Substitutions in a nanobody against a polymerase nucleotidyl transferase domain-containing protein

The surface that this nanobody covered was a largely hydrophobic stretch of helix and the loop leading into it, with charged residues around the edge. It belonged to the target, a polymerase nucleotidyl transferase domain-containing protein. Every structure and outcome here was computed, and none was measured in a laboratory.

Target sequence: MELREIKNKTLPILRRYGAIRAGLFGSYVRGEIKEDSDIDILVEIEKDISLLDFVGMKLEIEEVLGREVDLVEYNTIKPLLKERILEEQVVIL

Starting nanobody: EVQLQESGGGLVQAGGSLRLSCAASGRTDSIEAMGWFRQAPGKEREFVAEIRLPDGSTYYADSVKGRFTISRDNAKNTVYLQMNSLKPEDTAVYYCAAVDTTPRITLYWGQGTQVTVSS

Here is the predicted structure of the unmutated complex.
């Protein structure tokens, strides 16, 4: 699945849930893609989001992509990984 | 497996109040949050309120803040939605939801209860 297709399918969902920044990271952006690899997505939501809404957004994105998704908030990135993840990300929102 | 059963819906005049209940049964020991969504005819289902079970934290949609209160029975796996100052635009089917994150993220839904607010 191409990065453009991932962006086009996920943006409507992200915007509906109030996302103001999003990026792809991990194996997909490094070109280390296996047939069943998870898709790693960073997200920033403008307002506080409930757990039910966050899980709902993750599941909707997984359904349109047909793949498991790791949905990670920017402010939860582990400090040791933050610089690397932010440098490699491909911004989609 | 978790089963959710809503109750307490009905017909009420604008300005009135209703109290919804959602009883969880089955394997409920790992539920992290419970809450309410609603869906009006022809509209997308929208978040209403959530309570986190470990610490009791609550979250509300802007449209219901100050009018609706979510709470739980400490001795039971039951949550409540107290709906005050009801408006016709609150008319919807209200669904209870629960999320379990262990071992897998699972979102459970009730069958829904109708709330109708007449002017």
């Amino acid at each position: 699945m191409e990065l453009r297709e991932i962006k086009n399918k996920t943006l409507p969902i992200l915007r509906r849930y109030g996302a103001i920044r999003a990026g792809l990271f991990g194996s997909y952006v490094r070109g280390e893609i296996k047939e069943d690899s998870d898709i790693d997505i960073l997200v920033e939501i403008e307002k506080d989001i409930s757990l039910l809404d966050f899980v709902g957004m993750k599941l909707e994105i997984e359904e349109v992509l047909g793949r498991e998704v790791d949905l990670v908030e920017y402010n939860t990135i582990k400090p040791l990984l933050k610089e690397r993840i932010l440098e490699e990300q491909v911004v989609i929102l | 497996e978790v089963q959710l059963q809503e109750s307490g819906g009905g017909l009420v005049q604008a300005g009135g109040s209703l109290r919804l209940s959602c009883a969880a049964s089955g394997r409920t020991d790992s539920i992290e949050a419970m809450g309410w969504f609603r869906q009006a005819p022809g509209k997308e289902r929208e978040f209403v309120a959530e309570i986190r079970l470990p610490d009791g934290s609550t979250y509300y949609a802007d449209s219901v803040k100050g009018r609706f209160t979510i709470s739980r029975d400490n001795a039971k796996n039951t949550v409540y939605l107290q709906m005050n100052s009801l408006k016709p635009e609150d008319t919807a089917v209200y669904y209870c939801a629960a999320v379990d994150t262990t071992p897998r993220i699972t979102l459970y839904w009730g069958q829904g209860t109708q709330v109708t607010v007449s002017s």

Numbering is sequential along each chain and follows no antibody scheme. In the starting model, the nanobody's CDR2, CDR3 and framework met target S50, L51, L52, D53, V55 and L59, while its E44, D62 and R104 formed salt bridges with target R16, K47 and E68. All substitutions were made in the nanobody, and each variant was compared with the working design, the best one up to that point.

1. The first design was G35Y/V99A/I105P/L107A. In CDR1, G35 had grazed target L52. In CDR3, V99 had rested on target L51, L52 and V55, I105 on target V55, and L107 on target L59. Predicted affinity worsened greatly, and no reliable pose emerged. Lost hydrophobic surface or crowding by tyrosine may have contributed, but their effects could not be separated.

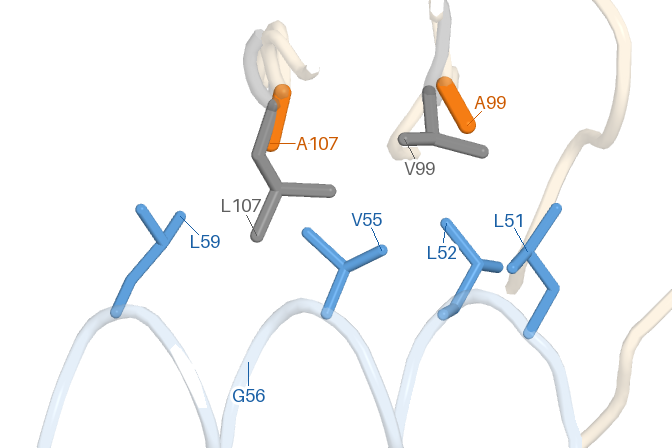
V99A and L107A laid onto the earlier pose, with old side chains gray, new ones orange, and target L51, L52, V55 and L59 blue. In every panel, a dashed line is a polar contact in that particular model; the text follows the consensus of the predictions, so the two can differ.

2. L107I changed only the branching of the side chain lying against target L59. The modelled interaction lost strength against the working design. With the nanobody's placement uncertain, no contacts explained why isoleucine fared worse in this background.

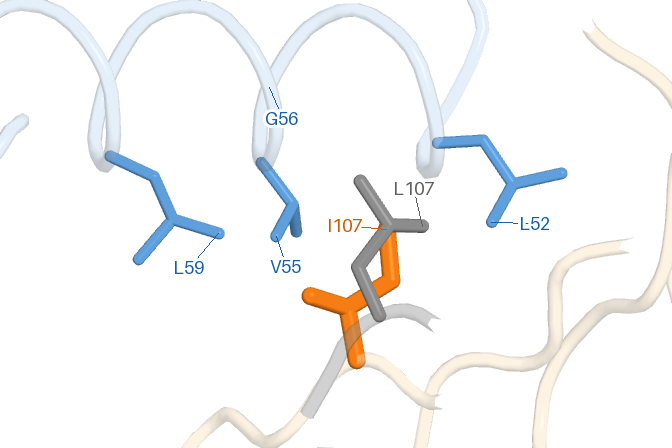
L107I beside target L52, V55, G56 and L59.

3. E50V/R52K/R104P/I105D spanned CDR2 and CDR3. E50 had hydrogen-bonded to target S50 and the backbone of target L51 and L52, while R52 had leaned on target L51, R104 had paired with target E68, and I105 had touched target V55. The result for predicted binding was a large loss, without a dependable pose. Possible causes included the removal of polar bonds and the arrival of a charge beside a hydrophobic surface.

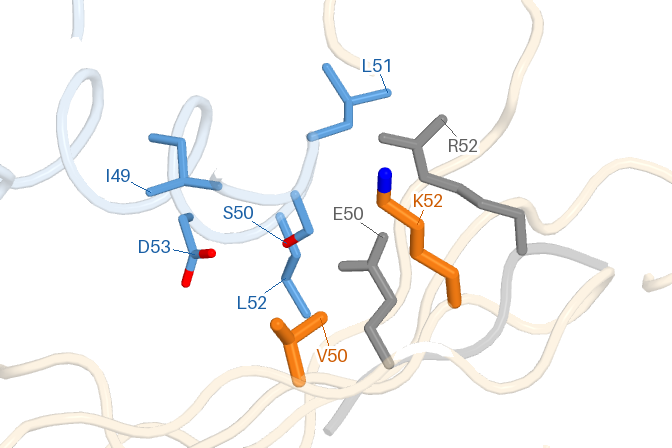
E50V and R52K near target S50, L51 and L52.

4. R52Y put an aromatic ring in place of the CDR2 arginine that lay against target L51. Computed affinity worsened. The complex could not be modelled with confidence, so a poorer fit of the rigid ring remained a guess.

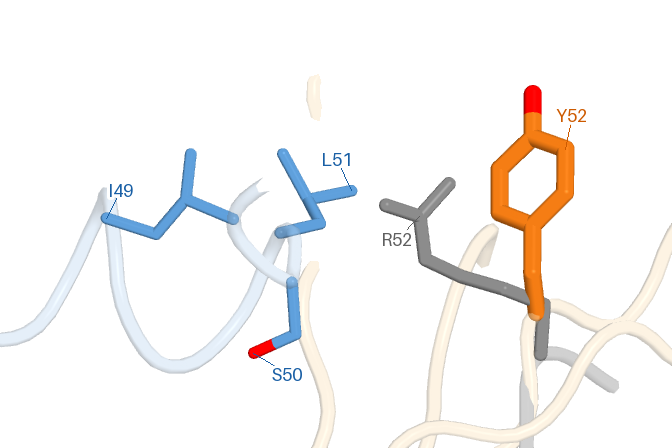
R52Y with target I49, S50 and L51.

5. V99K brought lysine to the CDR3 position touching target L51, L52 and V55. The predicted interaction kept about the strength of the working design, and valine stayed. Lysine reached target L51 and V55 but not L52, and its long hydrocarbon stem probably stood in for valine.

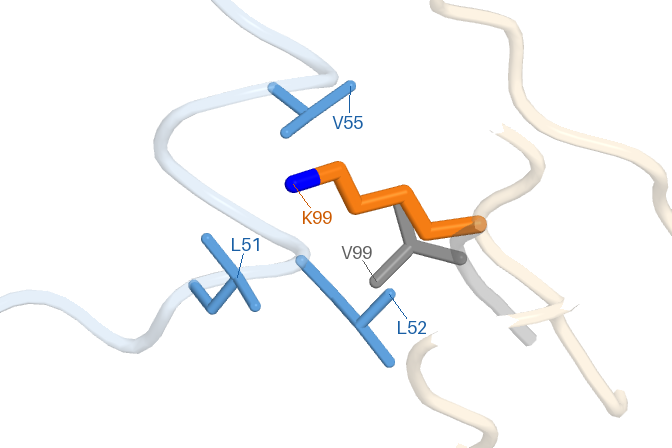
V99K facing target L51, L52 and V55.

6. E50Y replaced the CDR2 glutamate bonded to target S50 and the backbone of target L51 and L52. Predicted binding showed a large loss, and no trustworthy pose was found. A carboxylate can accept hydrogen bonds from the exposed backbone NH groups at the start of a helix, a role that bulky, neutral tyrosine probably could not fill.

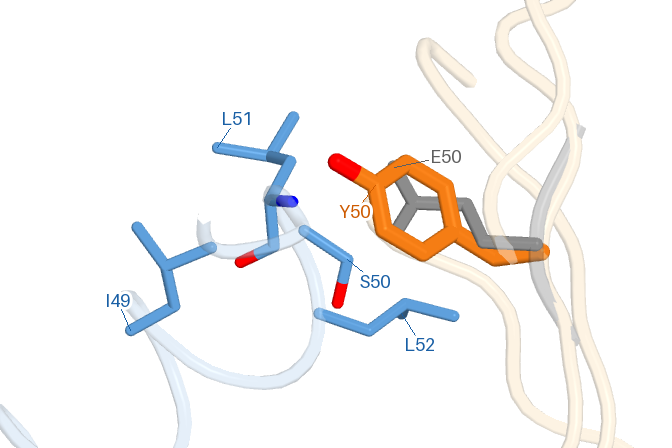
E50Y laid onto the earlier pose, near target S50, L51 and L52.

7. In E32Y/V99I/P103R/I105N, E32 of CDR1 had brushed target L51, and P103 of CDR3 had lacked a steady partner. V99 had met target L51, L52 and V55, and I105 target V55. Expected affinity worsened. The pose was uncertain, and no single substitution could be blamed.

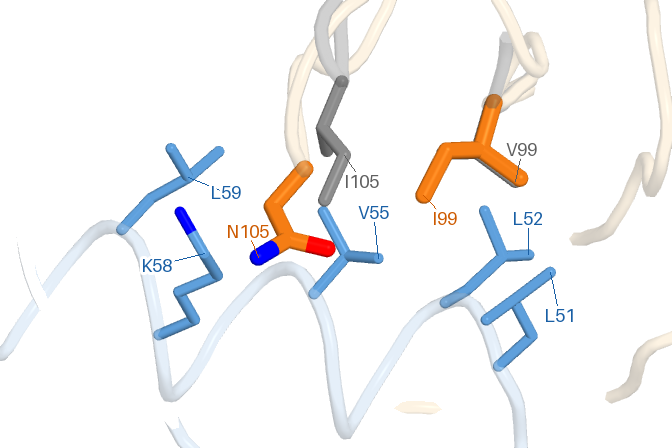
I105N and V99I laid onto the earlier pose, with target L51, L52, V55, K58 and L59.

8. V99L added a carbon to the side chain resting on target L51, L52 and V55. The modelled interaction gained strength, and this became the working design. Leucine touched target L51 and V55 but not L52, and nanobody I105 loosened from target V55. Since lysine had reached the same partners without a gain, leucine's branched, uncharged end probably suited them better.

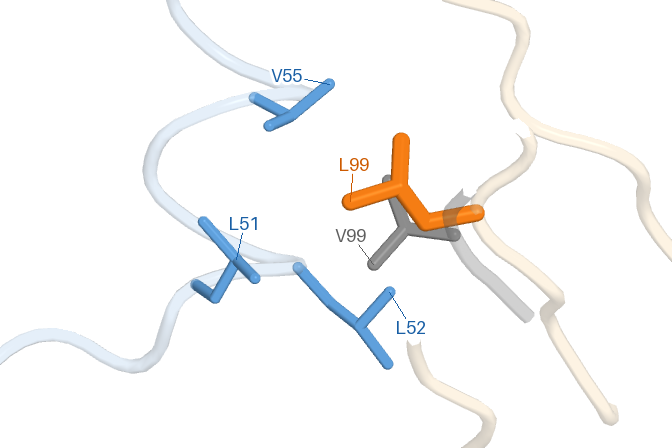
V99L facing target L51, L52 and V55.

9. A97H enlarged an alanine at the base of CDR3 that now only skimmed target L52. The computed result was a large loss of binding. No reliable pose remained, perhaps because histidine took up room needed by the target's leucine.

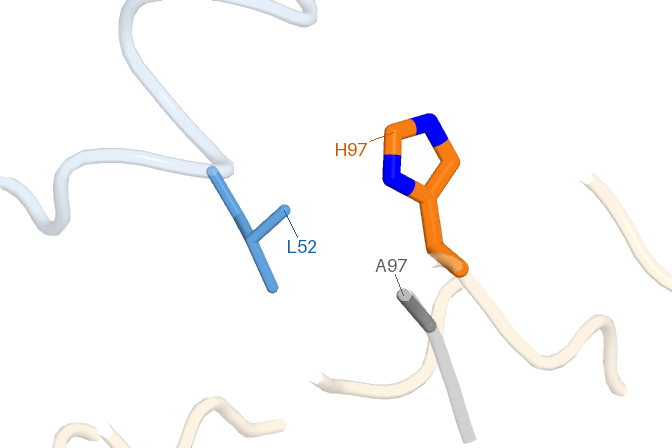
A97H beside target L52.

10. G35T/E50R/L99Y/I105V involved all three CDRs. G35 had grazed target L52, E50 had bonded to target S50, L51 and L52, L99 had covered target L51 and V55, and I105 had brushed target V55, K58 and L59. Predicted affinity worsened sharply, leaving no credible pose. Charge reversal at nanobody position 50 was a plausible cause, though it was not tested alone.

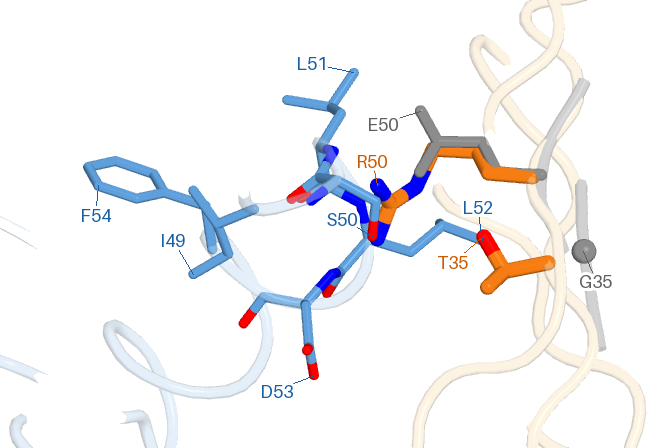
E50R and G35T laid onto the earlier pose, with target residues I49 through F54.

11. G35K/R52S/L99W/L107I altered light contacts, G35 with target L52 and R52 with target L51, and firmer ones, L99 with target L51 and V55 and L107 with target L59. The predicted interaction lost much of its strength. The placement was unresolved, but the larger lysine and tryptophan may have crowded the interface.

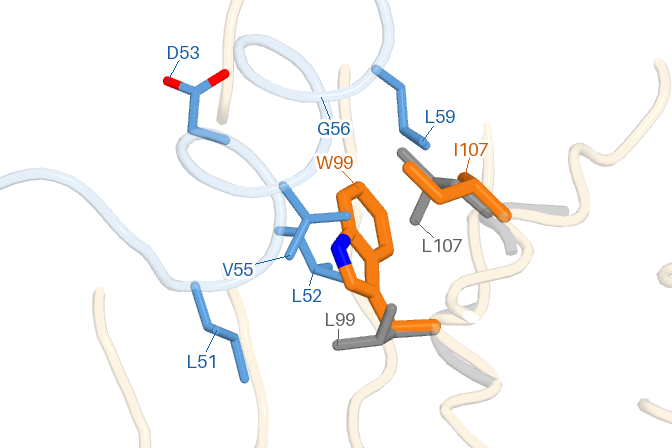
L99W and L107I laid onto the earlier pose, near target L51, L52, V55 and L59.

12. Y59F removed the hydroxyl from a CDR2 tyrosine that had no steady target contact in the working design. The result was a gain in predicted binding, and the substitution was carried forward. Phenylalanine lay against target D48, I49 and S50, possibly settling there more easily without a polar group to accommodate.

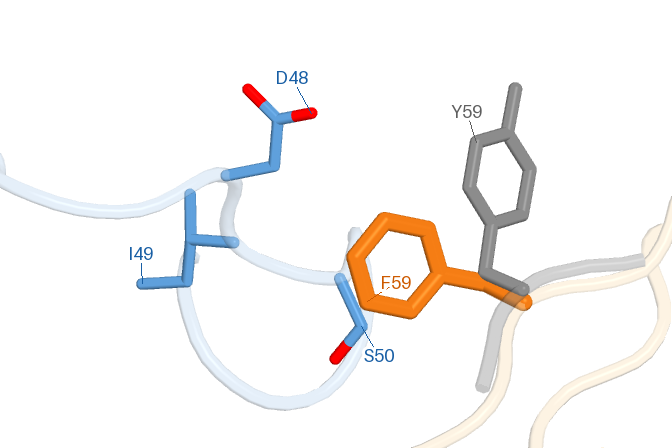
Y59F alongside target D48, I49 and S50.

13. G35V gave a side chain to the CDR1 glycine that grazed target L52. Modelled affinity worsened greatly. Valine found no steady partner, nanobody E44 lost its salt bridge and packing with target R16, and nanobody F47 left target S50, although I105 gained contact with target V55 and L59. These scattered changes suggested that the added bulk had shifted how the nanobody sat.

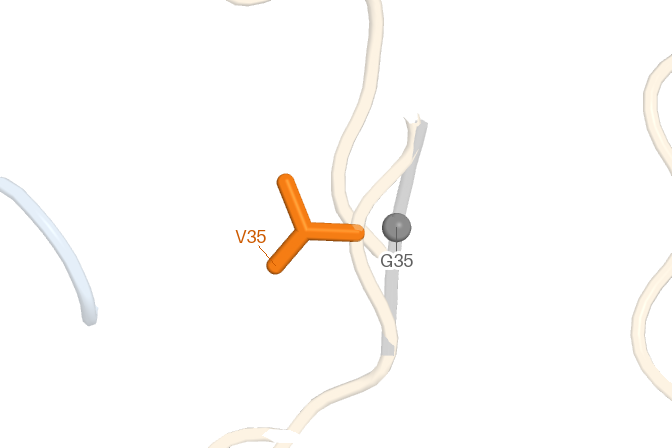
G35V with the old binder laid onto the new pose and no target residue close enough to be drawn.

14. I31V/E32I/A33V/L107I combined three CDR1 substitutions with one in CDR3. I31 and E32 had lacked steady contacts, A33 had touched target L52, and L107 had covered target V55 and L59. The computed interaction gained strength, and all four entered the working design. V33 now reached target L51 as well, I107 added target L52, and V31 and I32 had no steady partners. Nanobody A97 also settled onto target L52, while E50 stopped packing against that leucine and R52 left target L51. A closer hydrophobic fit around the target's leucines was a plausible reason, but no substitution could be credited separately, and L107I alone had earlier been a loss.

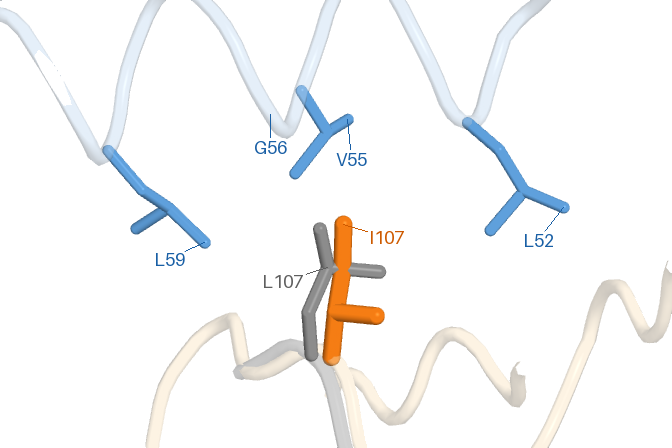
L107I with target L52, V55, G56 and L59.

15. V31I/F59Y/T102S/I107L restored three starting residues and changed a CDR3 threonine. V31 and T102 had made no steady contact, F59 had lain on target D48, I49 and S50, and I107 on target L52, V55 and L59. Predicted binding showed a loss relative to the working design. Tyrosine kept phenylalanine's partners, and I31 and S102 found none, but nanobody L107 and A97 both lost target L52, even as E50 regained packing there. Looser enclosure of that leucine or the returning hydroxyl may have been responsible.

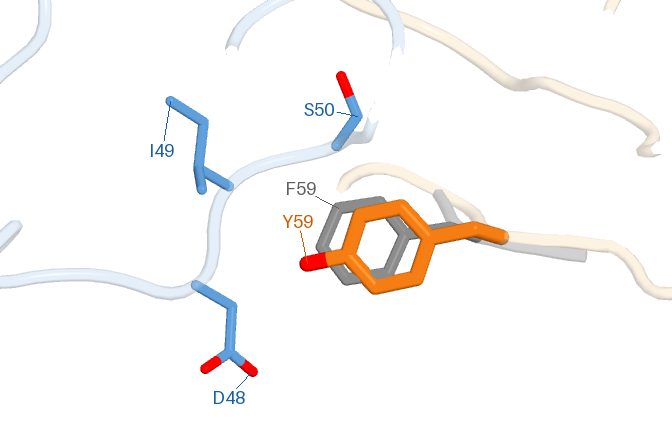
F59Y alongside target D48, I49 and S50.

16. I105V shortened a CDR3 side chain that only brushed target V55 and L59. Expected affinity was roughly maintained, and the working design kept isoleucine. Valine made the same glancing contacts, suggesting that the extra carbon had contributed little.

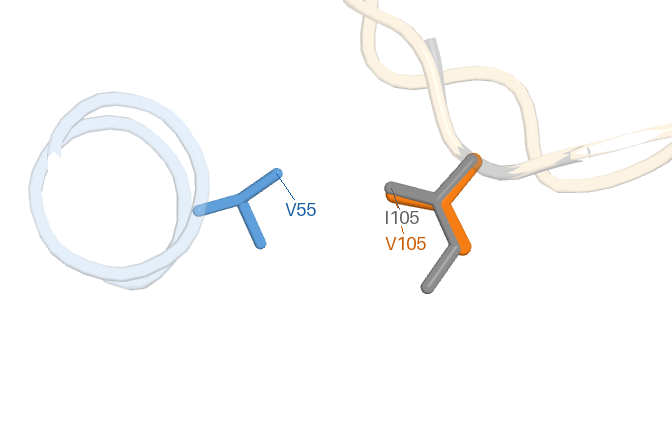
I105V near target V55.

17. I107W placed tryptophan where isoleucine had met target L52, V55 and L59. The modelled interaction lost a great deal of strength. The ring touched target L52, G56 and L59 but not V55. Nanobody F37, E44 and A97 lost packing against target D53, R16 and L52 respectively, although E50 regained it against target L52. The large ring probably displaced the surrounding interface.

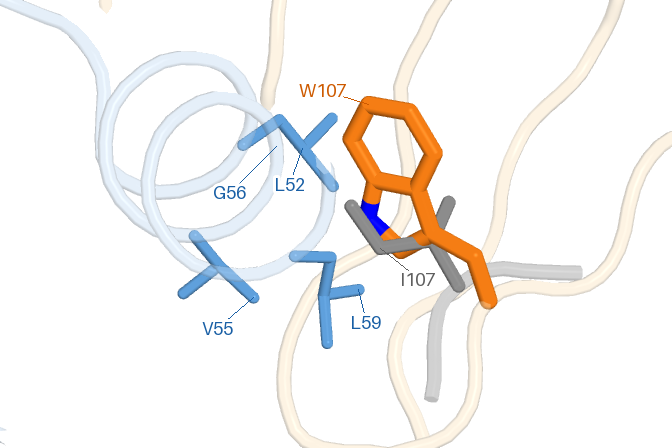
I107W beside target L52, V55, G56 and L59.

The best overall was design 14, which differed from the start by I31V/E32I/A33V/Y59F/V99L/L107I. Its predicted binding was far better than that of the starting nanobody, and its interface was modelled with moderate confidence.

Final nanobody: EVQLQESGGGLVQAGGSLRLSCAASGRTDSVIVMGWFRQAPGKEREFVAEIRLPDGSTFYADSVKGRFTISRDNAKNTVYLQMNSLKPEDTAVYYCAALDTTPRITIYWGQGTQVTVSS

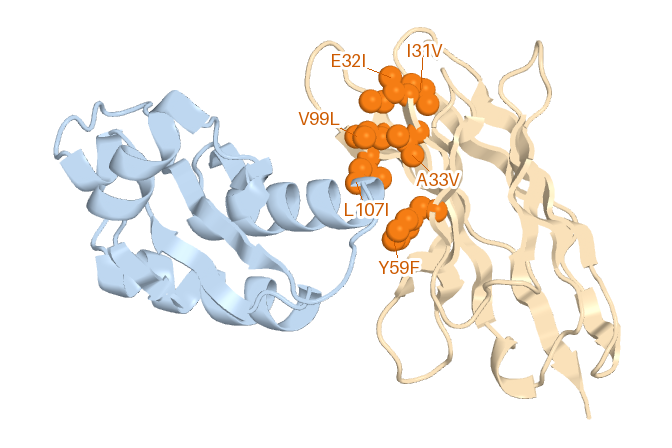
The whole final complex, with the target pale blue, the nanobody pale orange, and side chains that differ from the start as orange spheres.

Against this target, the predictions favored medium-sized aliphatic side chains around target L51, L52, V55 and L59. The nanobody supplied leucine at 99, along with valine at 33 and isoleucine at 107, the last two supported only as part of a group of substitutions. They also favored keeping glutamate at nanobody position 50 to bond with the helix backbone, and phenylalanine at 59 to cover target loop residues D48 to S50. Framework F37 and F47 completed the packing, with nanobody E44 against target R16 and R104 paired with target E68, though none of these was tested alone.

The predictions favored leaving nanobody G35 and A97 small, and they disfavored tyrosine at 50 or 52 and tryptophan at 107. Added hydrophobic bulk was therefore best avoided wherever it might crowd target L52 or displace the glutamate's hydrogen bonds.